The target is a saposin B-type domain-containing protein from Cuerna arida.

Target sequence: MASWTFFVGILLIVSAQRWAEADNLVNLSQEILKKLKTLDAEIANGLGDEKCKSGVKTHADWLKKEVDVCLKAKRAEIRSACEQELAKYPAMIDNFVDTLQRGCRGY

Starting nanobody, numbered sequentially along the chain: EVQLVESGGGLVRAGGSLRLSCAASLRLDDSISHYIGWFRQDPGKEREFVAAINNYFGTTSYPDSVKGRFTISKDNARNAVYLQMNNLKPEDTAVYYCAVAKYIAKLLENVDYWGQGTQVTVSS

Backbone model:
């Protein structure tokens, strides 16, 4: 019982890992969209320099559309390029959130 | 309508270097993110992606065929994008085109603006 159950458990874990890796663009996009929801909430907080908030909103909206266009792409070459570019976005969104939380000082 | 003009092409021996320039007829709006890219094409073949830079974030992308040899950069003061091509090989011979697109997937599929092209010839 234990050895058969152990081997089945290992195979299921390996298969789940391969699914997650095959869905990298989707997983990455979900992380980005979640961070963008946080960013939208910071923008909507309402207490800051209008020029800064408007600028950050413009780029947040652009990032949302970039994700949408990438998820709709069918060709593997394009999806690979999307993965490479989108991998850079979580840190960029975090920087925008930090900027807003500091009242746009240095923006 | 934006017009893109490439320059800096020419004849060079294998192992040599060239710097291509792409200038826009109008200053592109740096307050909105977009991509400027380079493509190349042999006669009768599809255009091949070579390099891209995001105008706002400054991120860059390259295919494996040129990674480490080619560098894309932007000069905001001159409203220009450059492609530095080092360690050139005969297979780099092509017409090189500058392109602009709003999103990375669009740059590879549905470019907003194309340049006229500049010839690069690498002799063995």
């Amino acid at each position: 019982m234990a050895s058969w159950t152990f081997f089945v458990g290992i195979l299921l874990i390996v298969s789940a890992q391969r699914w997650a890796e095959a869905d990298n663009l989707v997983n990455l996009s979900q992380e980005i969209l979640k961070k963008l929801k946080t960013l939208d909430a910071e923008i909507a907080n309402g207490l800051g320099d209008e020029k800064c908030k408007s600028g950050v909103k413009t780029h947040a909206d652009w990032l949302k559309k970039e994700v949408d266009v990438c998820l709709k792409a069918k060709r593997a070459e394009i999806r690979s390029a999307c993965e490479q570019e989108l991998a850079k976005y979580p840190a960029m969104i975090d920087n925008f959130v930090d900027t807003l939380q500091r009242g746009c000082r240095g923006y | 309508e934006v017009q893109l003009v490439e320059s800096g092409g020419g004849l060079v021996r294998a192992g040599g270097s060239l710097r291509l320039s792409c200038a826009a007829s109008l200053r592109l709006d740096d307050s909105i993110s977009h991509y400027i890219g380079w493509f190349r094409q042999d006669p009768g073949k599809e255009r091949e992606f070579v390099a891209a830079i995001n105008n706002y974030f400054g991120t860059t992308s390259y295919p494996d065929s040129v990674k480490g040899r080619f560098t894309i950069s932007k000069d905001n003061a001159r409203n220009a994008v450059y492609l530095q091509m080092n360690n050139l090989k005969p297979e780099d011979t092509a017409v090189y085109y500058c392109a602009v697109a709003k999103y990375i997937a669009k740059l590879l599929e549905n470019v907003d603006y194309w340049g006229q092209g500049t010839q690069v010839t690498v002799s063995s």

All structures and changes in binding described here are computed rather than measured.

Tyr35 to Phe and Ile104 to Glu, when placed together in the starting binder, are predicted to shift binding sharply for the worse. In the parent, Tyr35 of CDR1 hydrogen bonds to target Glu66, Glu85 and Tyr89, while Ile104 of CDR3 packs against target Glu66, Cys82 and Glu85. The variant has no reliable pose. A carboxylate between target glutamates may be repelled, although the substitutions are not separated here.

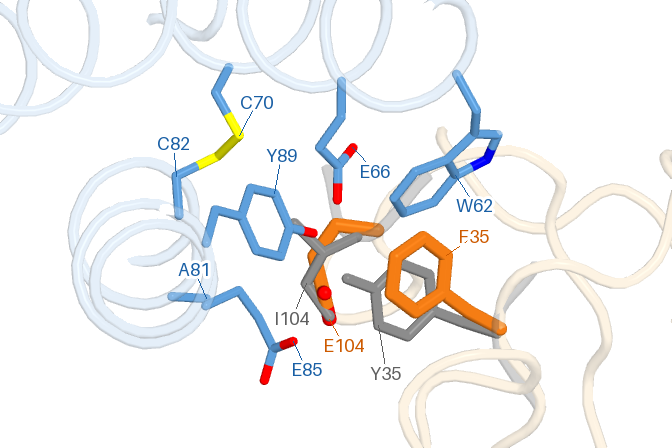
Tyr35 to Phe and Ile104 to Glu are overlaid on the parent pose near target Trp62, Glu66, Cys82 and Glu85, with old side chains gray, new ones orange and target residues blue. In every panel, a dashed line is a polar contact in that particular model; the description keeps to bonds found in a majority of the models.

With Ser33 to Thr and Tyr35 to Phe installed, the nanobody is predicted to be a superior binder. Thr33, in CDR1, keeps the serine's packing and backbone hydrogen bond with target Trp62 and adds a hydrogen bond to target His59. Phe35 gives up the tyrosine's hydrogen bonds but lies against target Trp62, Glu66 and Glu85. Either substitution could supply the gain, and both are carried forward. The tolerance of Phe35 points to Glu104 as the earlier liability.

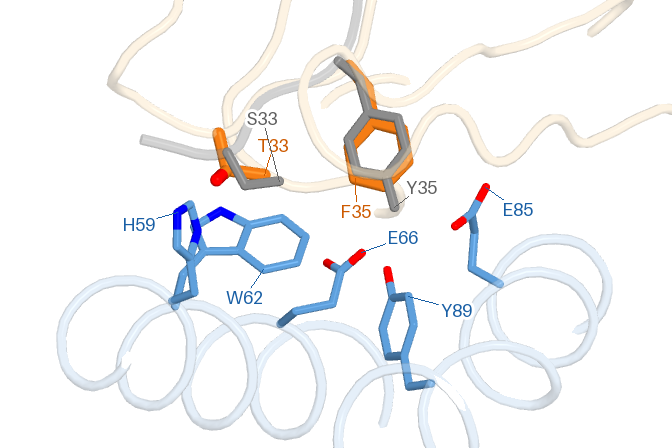
Ser33 to Thr and Tyr35 to Phe are shown with target His59, Trp62, Glu66, Glu85 and Tyr89.

The computed outcome of Thr33 to Asn with Tyr103 to Asn is a loss of binding. Asn33 still hydrogen bonds to target His59 but lacks the backbone bond to Trp62. In CDR3, Tyr103 covers target Trp62, Lys65, Glu66 and Val69, whereas Asn103 reaches only Val69, and binder Lys106 loses its contact with that valine. Reduced coverage of this helix is a plausible cause, though both substitutions may contribute.

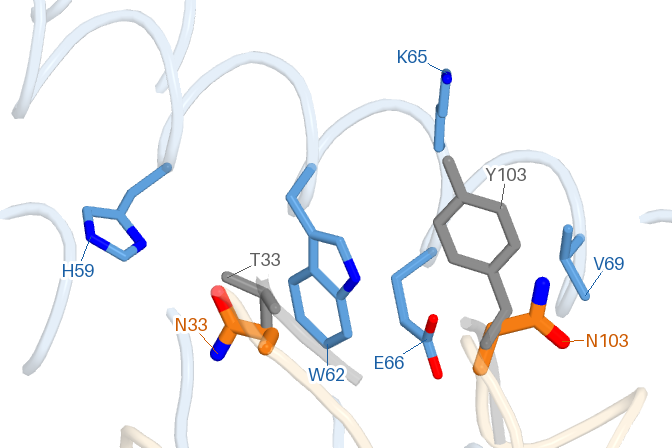
Thr33 to Asn and Tyr103 to Asn are shown with target His59, Trp62, Lys65, Glu66 and Val69.

In terms of predicted binding, Thr33 to Met with Leu108 to Tyr is neither a gain nor a loss. Met33 replaces the hydrogen bond to target His59 with packing. Tyr108, in CDR3, keeps the leucine's contact with target Ile78 and hydrogen bonds to target Arg75, which also gains a salt bridge to binder Glu46. Binder Phe57, however, slips from target Trp62 and Leu63. These changes may cancel, and the parent is retained.

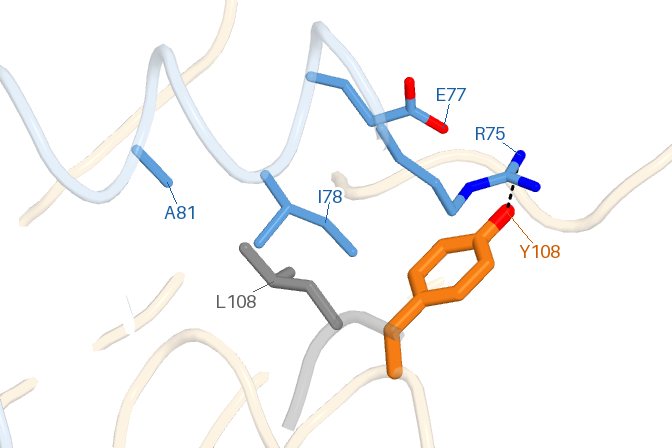
Leu108 to Tyr is shown with target Arg75, Glu77, Ile78 and Ala81.

Ile104 to Thr, placed alone in the parent, shifts predicted binding very unfavorably. Here Ile104 packs against target Ala81 and Cys82 while its backbone hydrogen bonds to target Glu66. No dependable pose emerges with threonine. Both side chains are beta-branched, so the site probably needs the greater bulk and nonpolar surface of isoleucine.

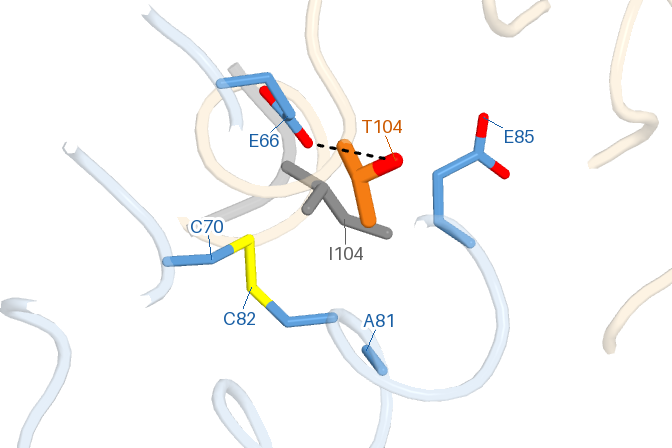
Ile104 to Thr is shown with target Glu66, Cys70, Ala81, Cys82 and Glu85.

With Ser61 to Gly installed in CDR2, the nanobody is expected to be an equivalent binder. The serine's hydrogen bond to target Glu85 disappears, and glycine only grazes target Lys88, while binder Tyr56 gains contact with target Phe96. That hydrogen bond appears dispensable, but the parent keeps Ser61.

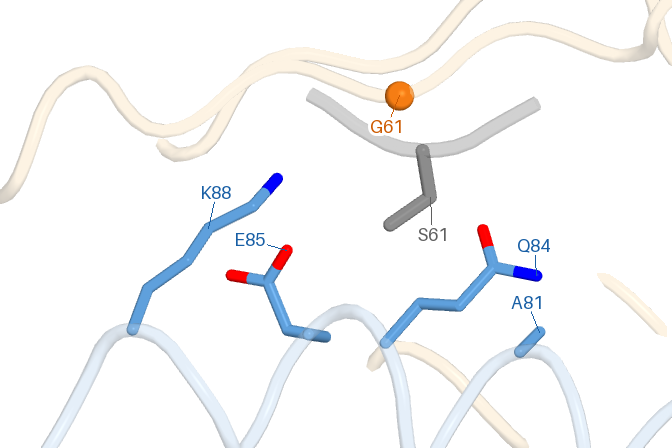
Ser61 to Gly is shown with target Ala81, Gln84, Glu85 and Lys88.

The predicted outcome of Tyr103 to Asp is a large loss of target engagement. The ring that spans target Trp62 to Val69 is removed, and the complex cannot be placed with confidence. Asn at this position retained a pose, so negative charge near target Glu66 may add to the cost of lost packing.

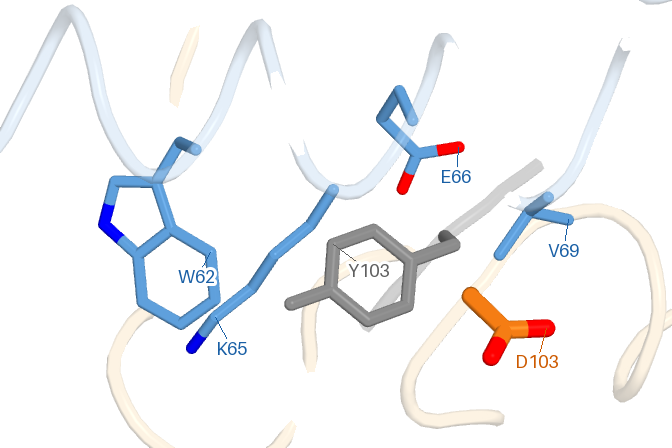
Tyr103 to Asp is shown with target Trp62, Lys65, Glu66 and Val69.

In terms of modelled binding, Tyr103 to Trp with Ile104 to Thr is a long step backward. In the parent these neighbors pack against the target around Glu66 and Cys82, respectively, but the variant's pose is uncertain. Because Thr104 alone has the same effect, the result says little about tryptophan at 103.

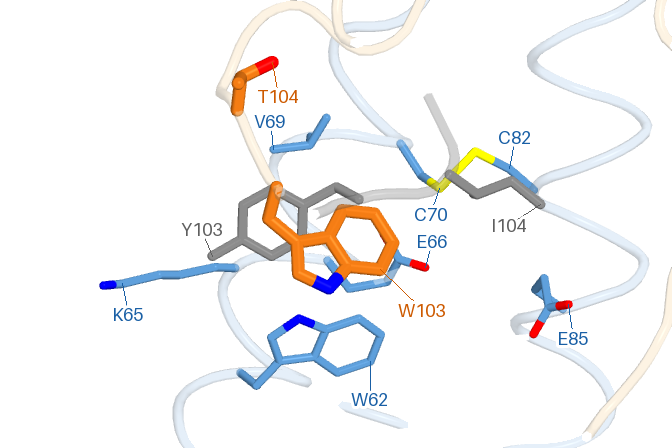
Tyr103 to Trp and Ile104 to Thr are overlaid on the parent pose near target Trp62, Glu66, Val69 and Cys82.

Phe35 to Val, when placed in the parent, is predicted to weaken binding. The phenyl ring packs against target Trp62, Glu66 and Glu85, whereas valine only brushes Trp62 and Glu66, and binder Thr33 loses its hydrogen bond to target His59. New contacts elsewhere, including a salt bridge from binder Glu46 to target Arg75, do not compensate. Position 35 seems to need the reach of a ring.

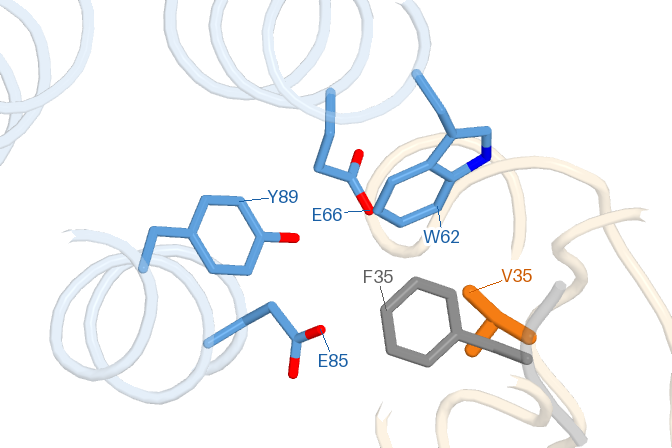
Phe35 to Val is shown with target Trp62, Glu66, Glu85 and Tyr89.

With Phe57 to Trp and Glu109 to Lys installed, the nanobody is predicted to be a far inferior binder. Trp57, in CDR2, retains the phenylalanine's contacts with target Trp62, Leu63, Met92 and Phe96 and adds His59. In CDR3, Lys109 largely loses the glutamate's contact with target Ile78, and binder Lys106 leaves target Val69. These modest changes do not explain so large a drop, and neither substitution is tested alone.

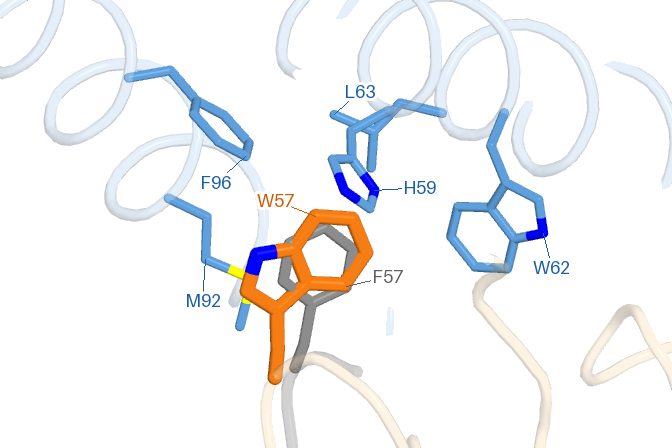
Phe57 to Trp is shown with target His59, Trp62, Leu63, Met92 and Phe96.

The computed outcome of Thr33 to Val is a large loss of binding, with no trustworthy pose. Valine matches threonine in shape but lacks the hydroxyl that can hydrogen bond to target His59. The Met33 variant also lacks that bond and holds its ground, however, so the contacts do not fully account for the result.

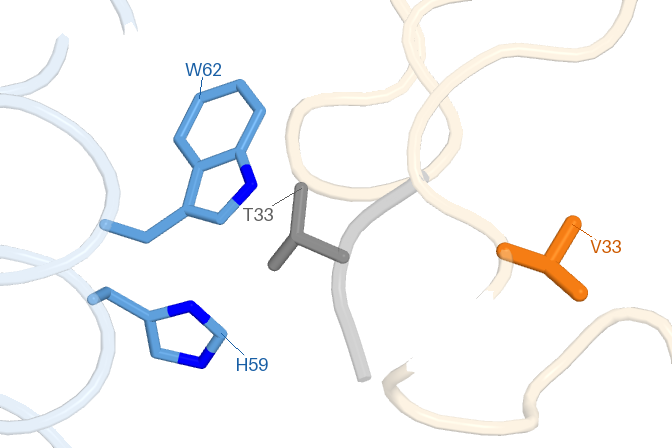
Thr33 to Val is overlaid on the parent pose beside target His59 and Trp62.

In terms of predicted binding, Ile104 to Val with Leu108 to Met falls far behind the parent. The original side chains pack against target Ala81 and Cys82 and against target Ile78, respectively, and the variant has no well-defined pose. Valine may underfill the site, as threonine appears to, but a contribution from Met108 cannot be excluded.

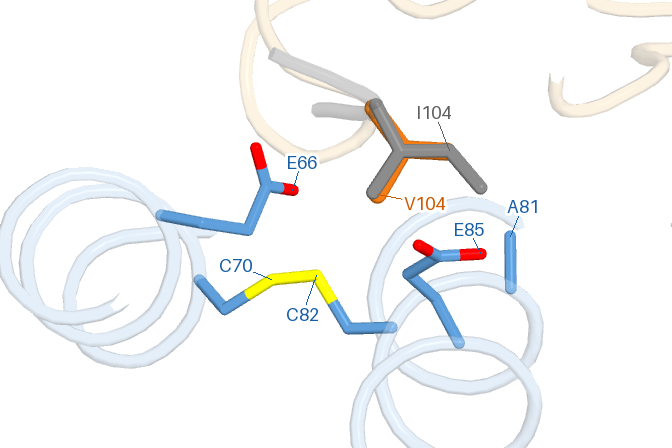
Ile104 to Val is shown with target Glu66, Cys70, Ala81, Cys82 and Glu85.

Asn54 to Val, placed in CDR2, shifts computed binding strongly for the worse and leaves the pose unresolved. Asn54 makes only glancing contact with target Trp62 and Tyr89, so direct contacts do not explain the loss. The asparagine may instead support the shape of the loop.

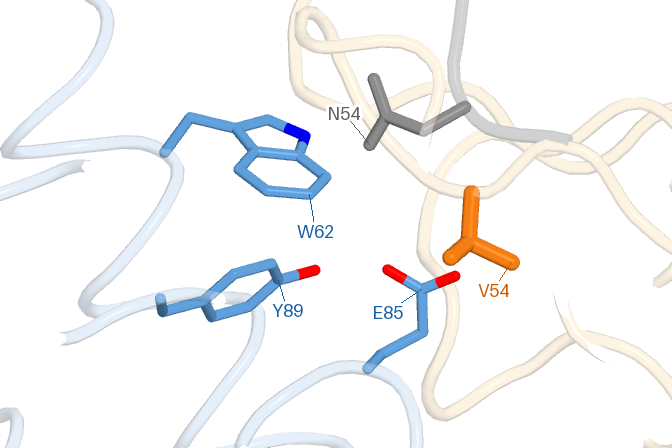
Asn54 to Val is overlaid on the parent pose near target Trp62, Glu85 and Tyr89.

With Tyr103 to Glu installed, the nanobody is expected to be a much poorer binder. As with aspartate, no credible pose is found. The longer acid presumably cannot replace the ring's packing on target Trp62, Lys65 and Val69, and it likewise brings negative charge toward target Glu66.

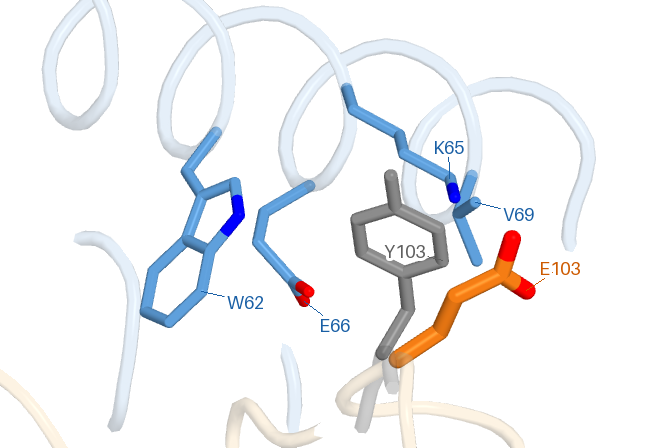
Tyr103 to Glu is shown with target Trp62, Lys65, Glu66 and Val69.

The predicted outcome of Leu108 to Phe is an improvement in binding. Leucine packs only against target Ile78, whereas the ring extends to Glu77 and Ala81 on the same helix, and binder Ile104 gains packing against target Glu66. A broader nonpolar face probably covers this surface better. The earlier Tyr108 variant also had a ring here, but its second substitution prevents a direct comparison. Phe108 is carried forward.

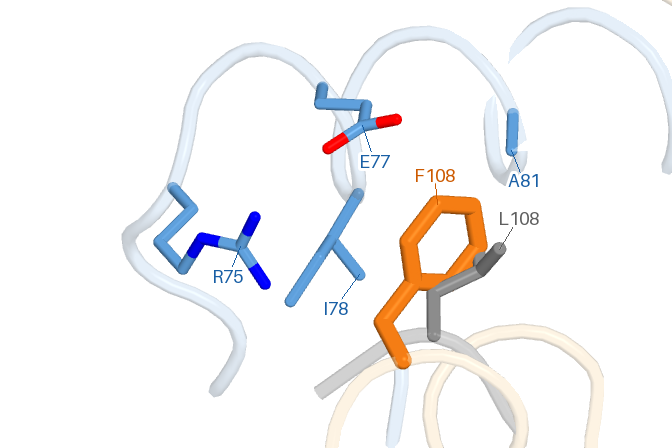
Leu108 to Phe is shown with target Arg75, Glu77, Ile78 and Ala81.

In terms of computed binding, Ile104 to Met with Lys106 to Tyr is a major step backward. In the parent, Ile104 sits against target Glu66, Ala81 and Cys82, and Lys106 rests on target Val69. The variant yields no reliable pose. Methionine is nonpolar but unbranched and may fit the site poorly, although Tyr106 could also be responsible.

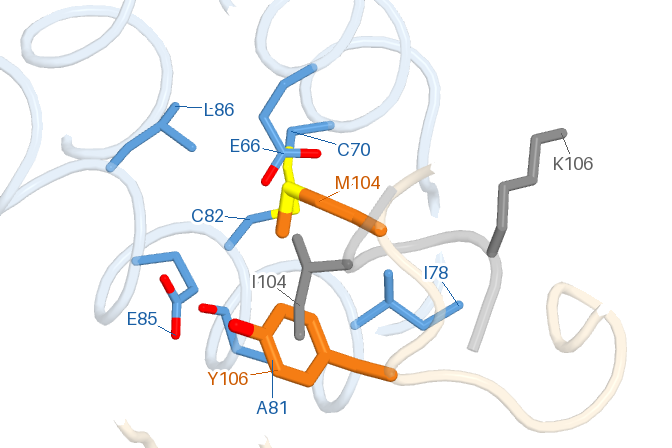
Ile104 to Met and Lys106 to Tyr are overlaid on the parent pose near target Glu66, Ile78, Ala81 and Cys82.

Phe57 to Tyr and Val111 to Pro, when placed in the parent, are predicted to shift binding favorably. Tyr57 keeps the packing against target Trp62, Met92 and Phe96, gives up Leu63, and both packs against and hydrogen bonds to target His59. Neither residue at CDR3 position 111 contacts the target steadily, though proline might stiffen the loop. Binder Phe49 gains contact with target Glu77, while Ile104 loses its packing on target Glu66. The gain cannot be assigned to either substitution, and both are carried forward.

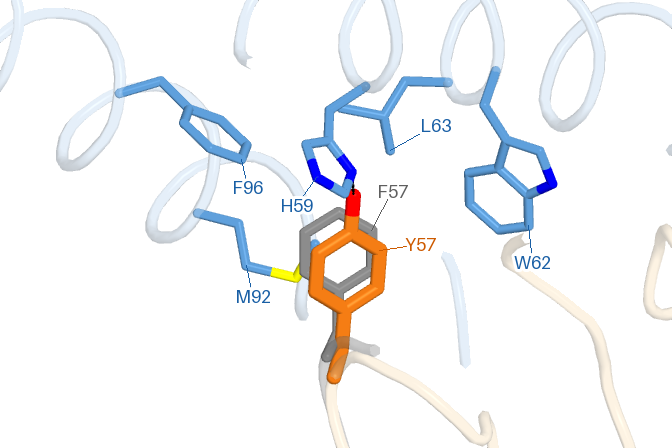
Phe57 to Tyr is shown with target His59, Trp62, Leu63, Met92 and Phe96.

With Ala105 to Ile installed in CDR3, the nanobody is predicted to be an inferior binder. Alanine touches only target Val69, and isoleucine also reaches Ala73 and Ile78. However, binder Ile104 trades target Cys82 for Glu66, and binder Lys106 loses target Val69. The extra bulk seems to displace its neighbors, at a cost that outweighs the added packing.

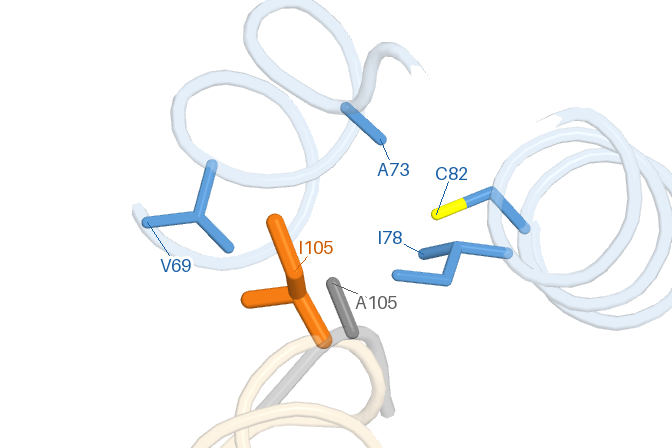
Ala105 to Ile is shown with target Val69, Ala73, Ile78 and Cys82.

The modelled outcome of Thr33 to Val with Tyr103 to Ser is a loss of binding. Val33 packs against target Trp62 without the threonine's backbone hydrogen bond, and Ser103 only skims target Glu66 and Val69, which the tyrosine covered. Binder Lys102 also loses its backbone bond to target Trp62, and Lys106 leaves target Val69, suggesting a looser CDR3. A pose survives, unlike with Val33 in the earlier parent, so the effect of valine may depend on context.

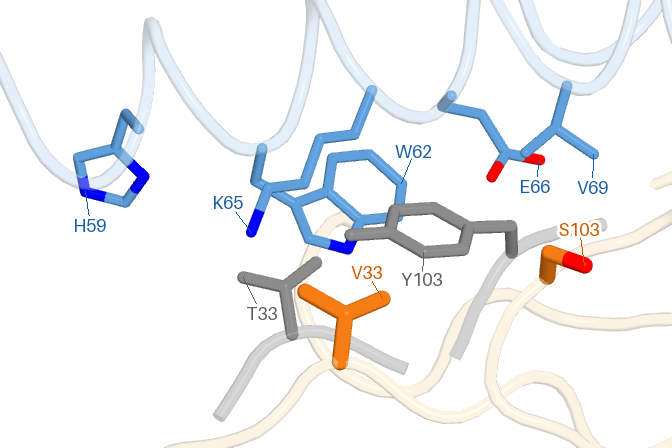
Thr33 to Val and Tyr103 to Ser are shown with target His59, Trp62, Lys65, Glu66 and Val69.

The best design overall carries Ser33 to Thr, Tyr35 to Phe, Phe57 to Tyr, Leu108 to Phe and Val111 to Pro. It is predicted to bind far better than the starting nanobody, and its interface is modelled with confidence.

Final sequence: EVQLVESGGGLVRAGGSLRLSCAASLRLDDSITHFIGWFRQDPGKEREFVAAINNYYGTTSYPDSVKGRFTISKDNARNAVYLQMNNLKPEDTAVYYCAVAKYIAKLFENPDYWGQGTQVTVSS

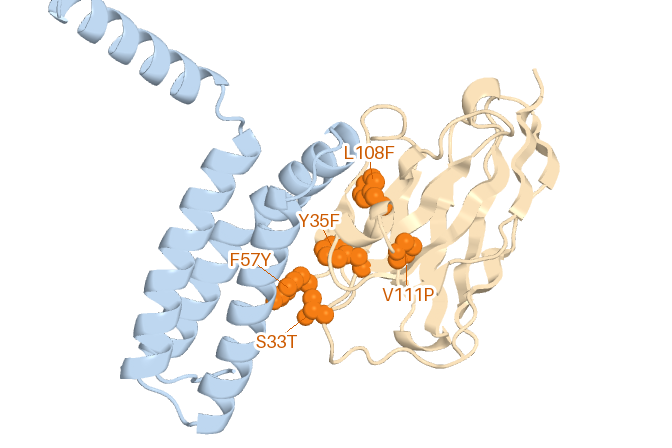
The final complex is shown with the target pale blue, the binder pale orange and side chains that differ from the start as orange spheres.

The predictions favor a binder that covers the target's helices with aromatic and nonpolar side chains. Binder Phe35 lies against target Trp62, Glu66 and Glu85, Tyr103 spans target Trp62 to Val69, and Phe108 covers target Glu77, Ile78 and Ala81. Binder Ile104 appears especially demanding, since every variant that replaces it loses a reliable pose. Near target His59 and Trp62, the favored binder residues are Thr33 and Tyr57, the latter also reaching target Met92 and Phe96, although each arrived with a second substitution. The predictions also favor keeping binder Asn54 and a small residue at 105, whereas the hydroxyls of Tyr35 and Ser61 appear dispensable. They disfavor acids at binder position 103 and probably 104, small side chains in place of the rings at 35 and 103, and valine at 33 or 54.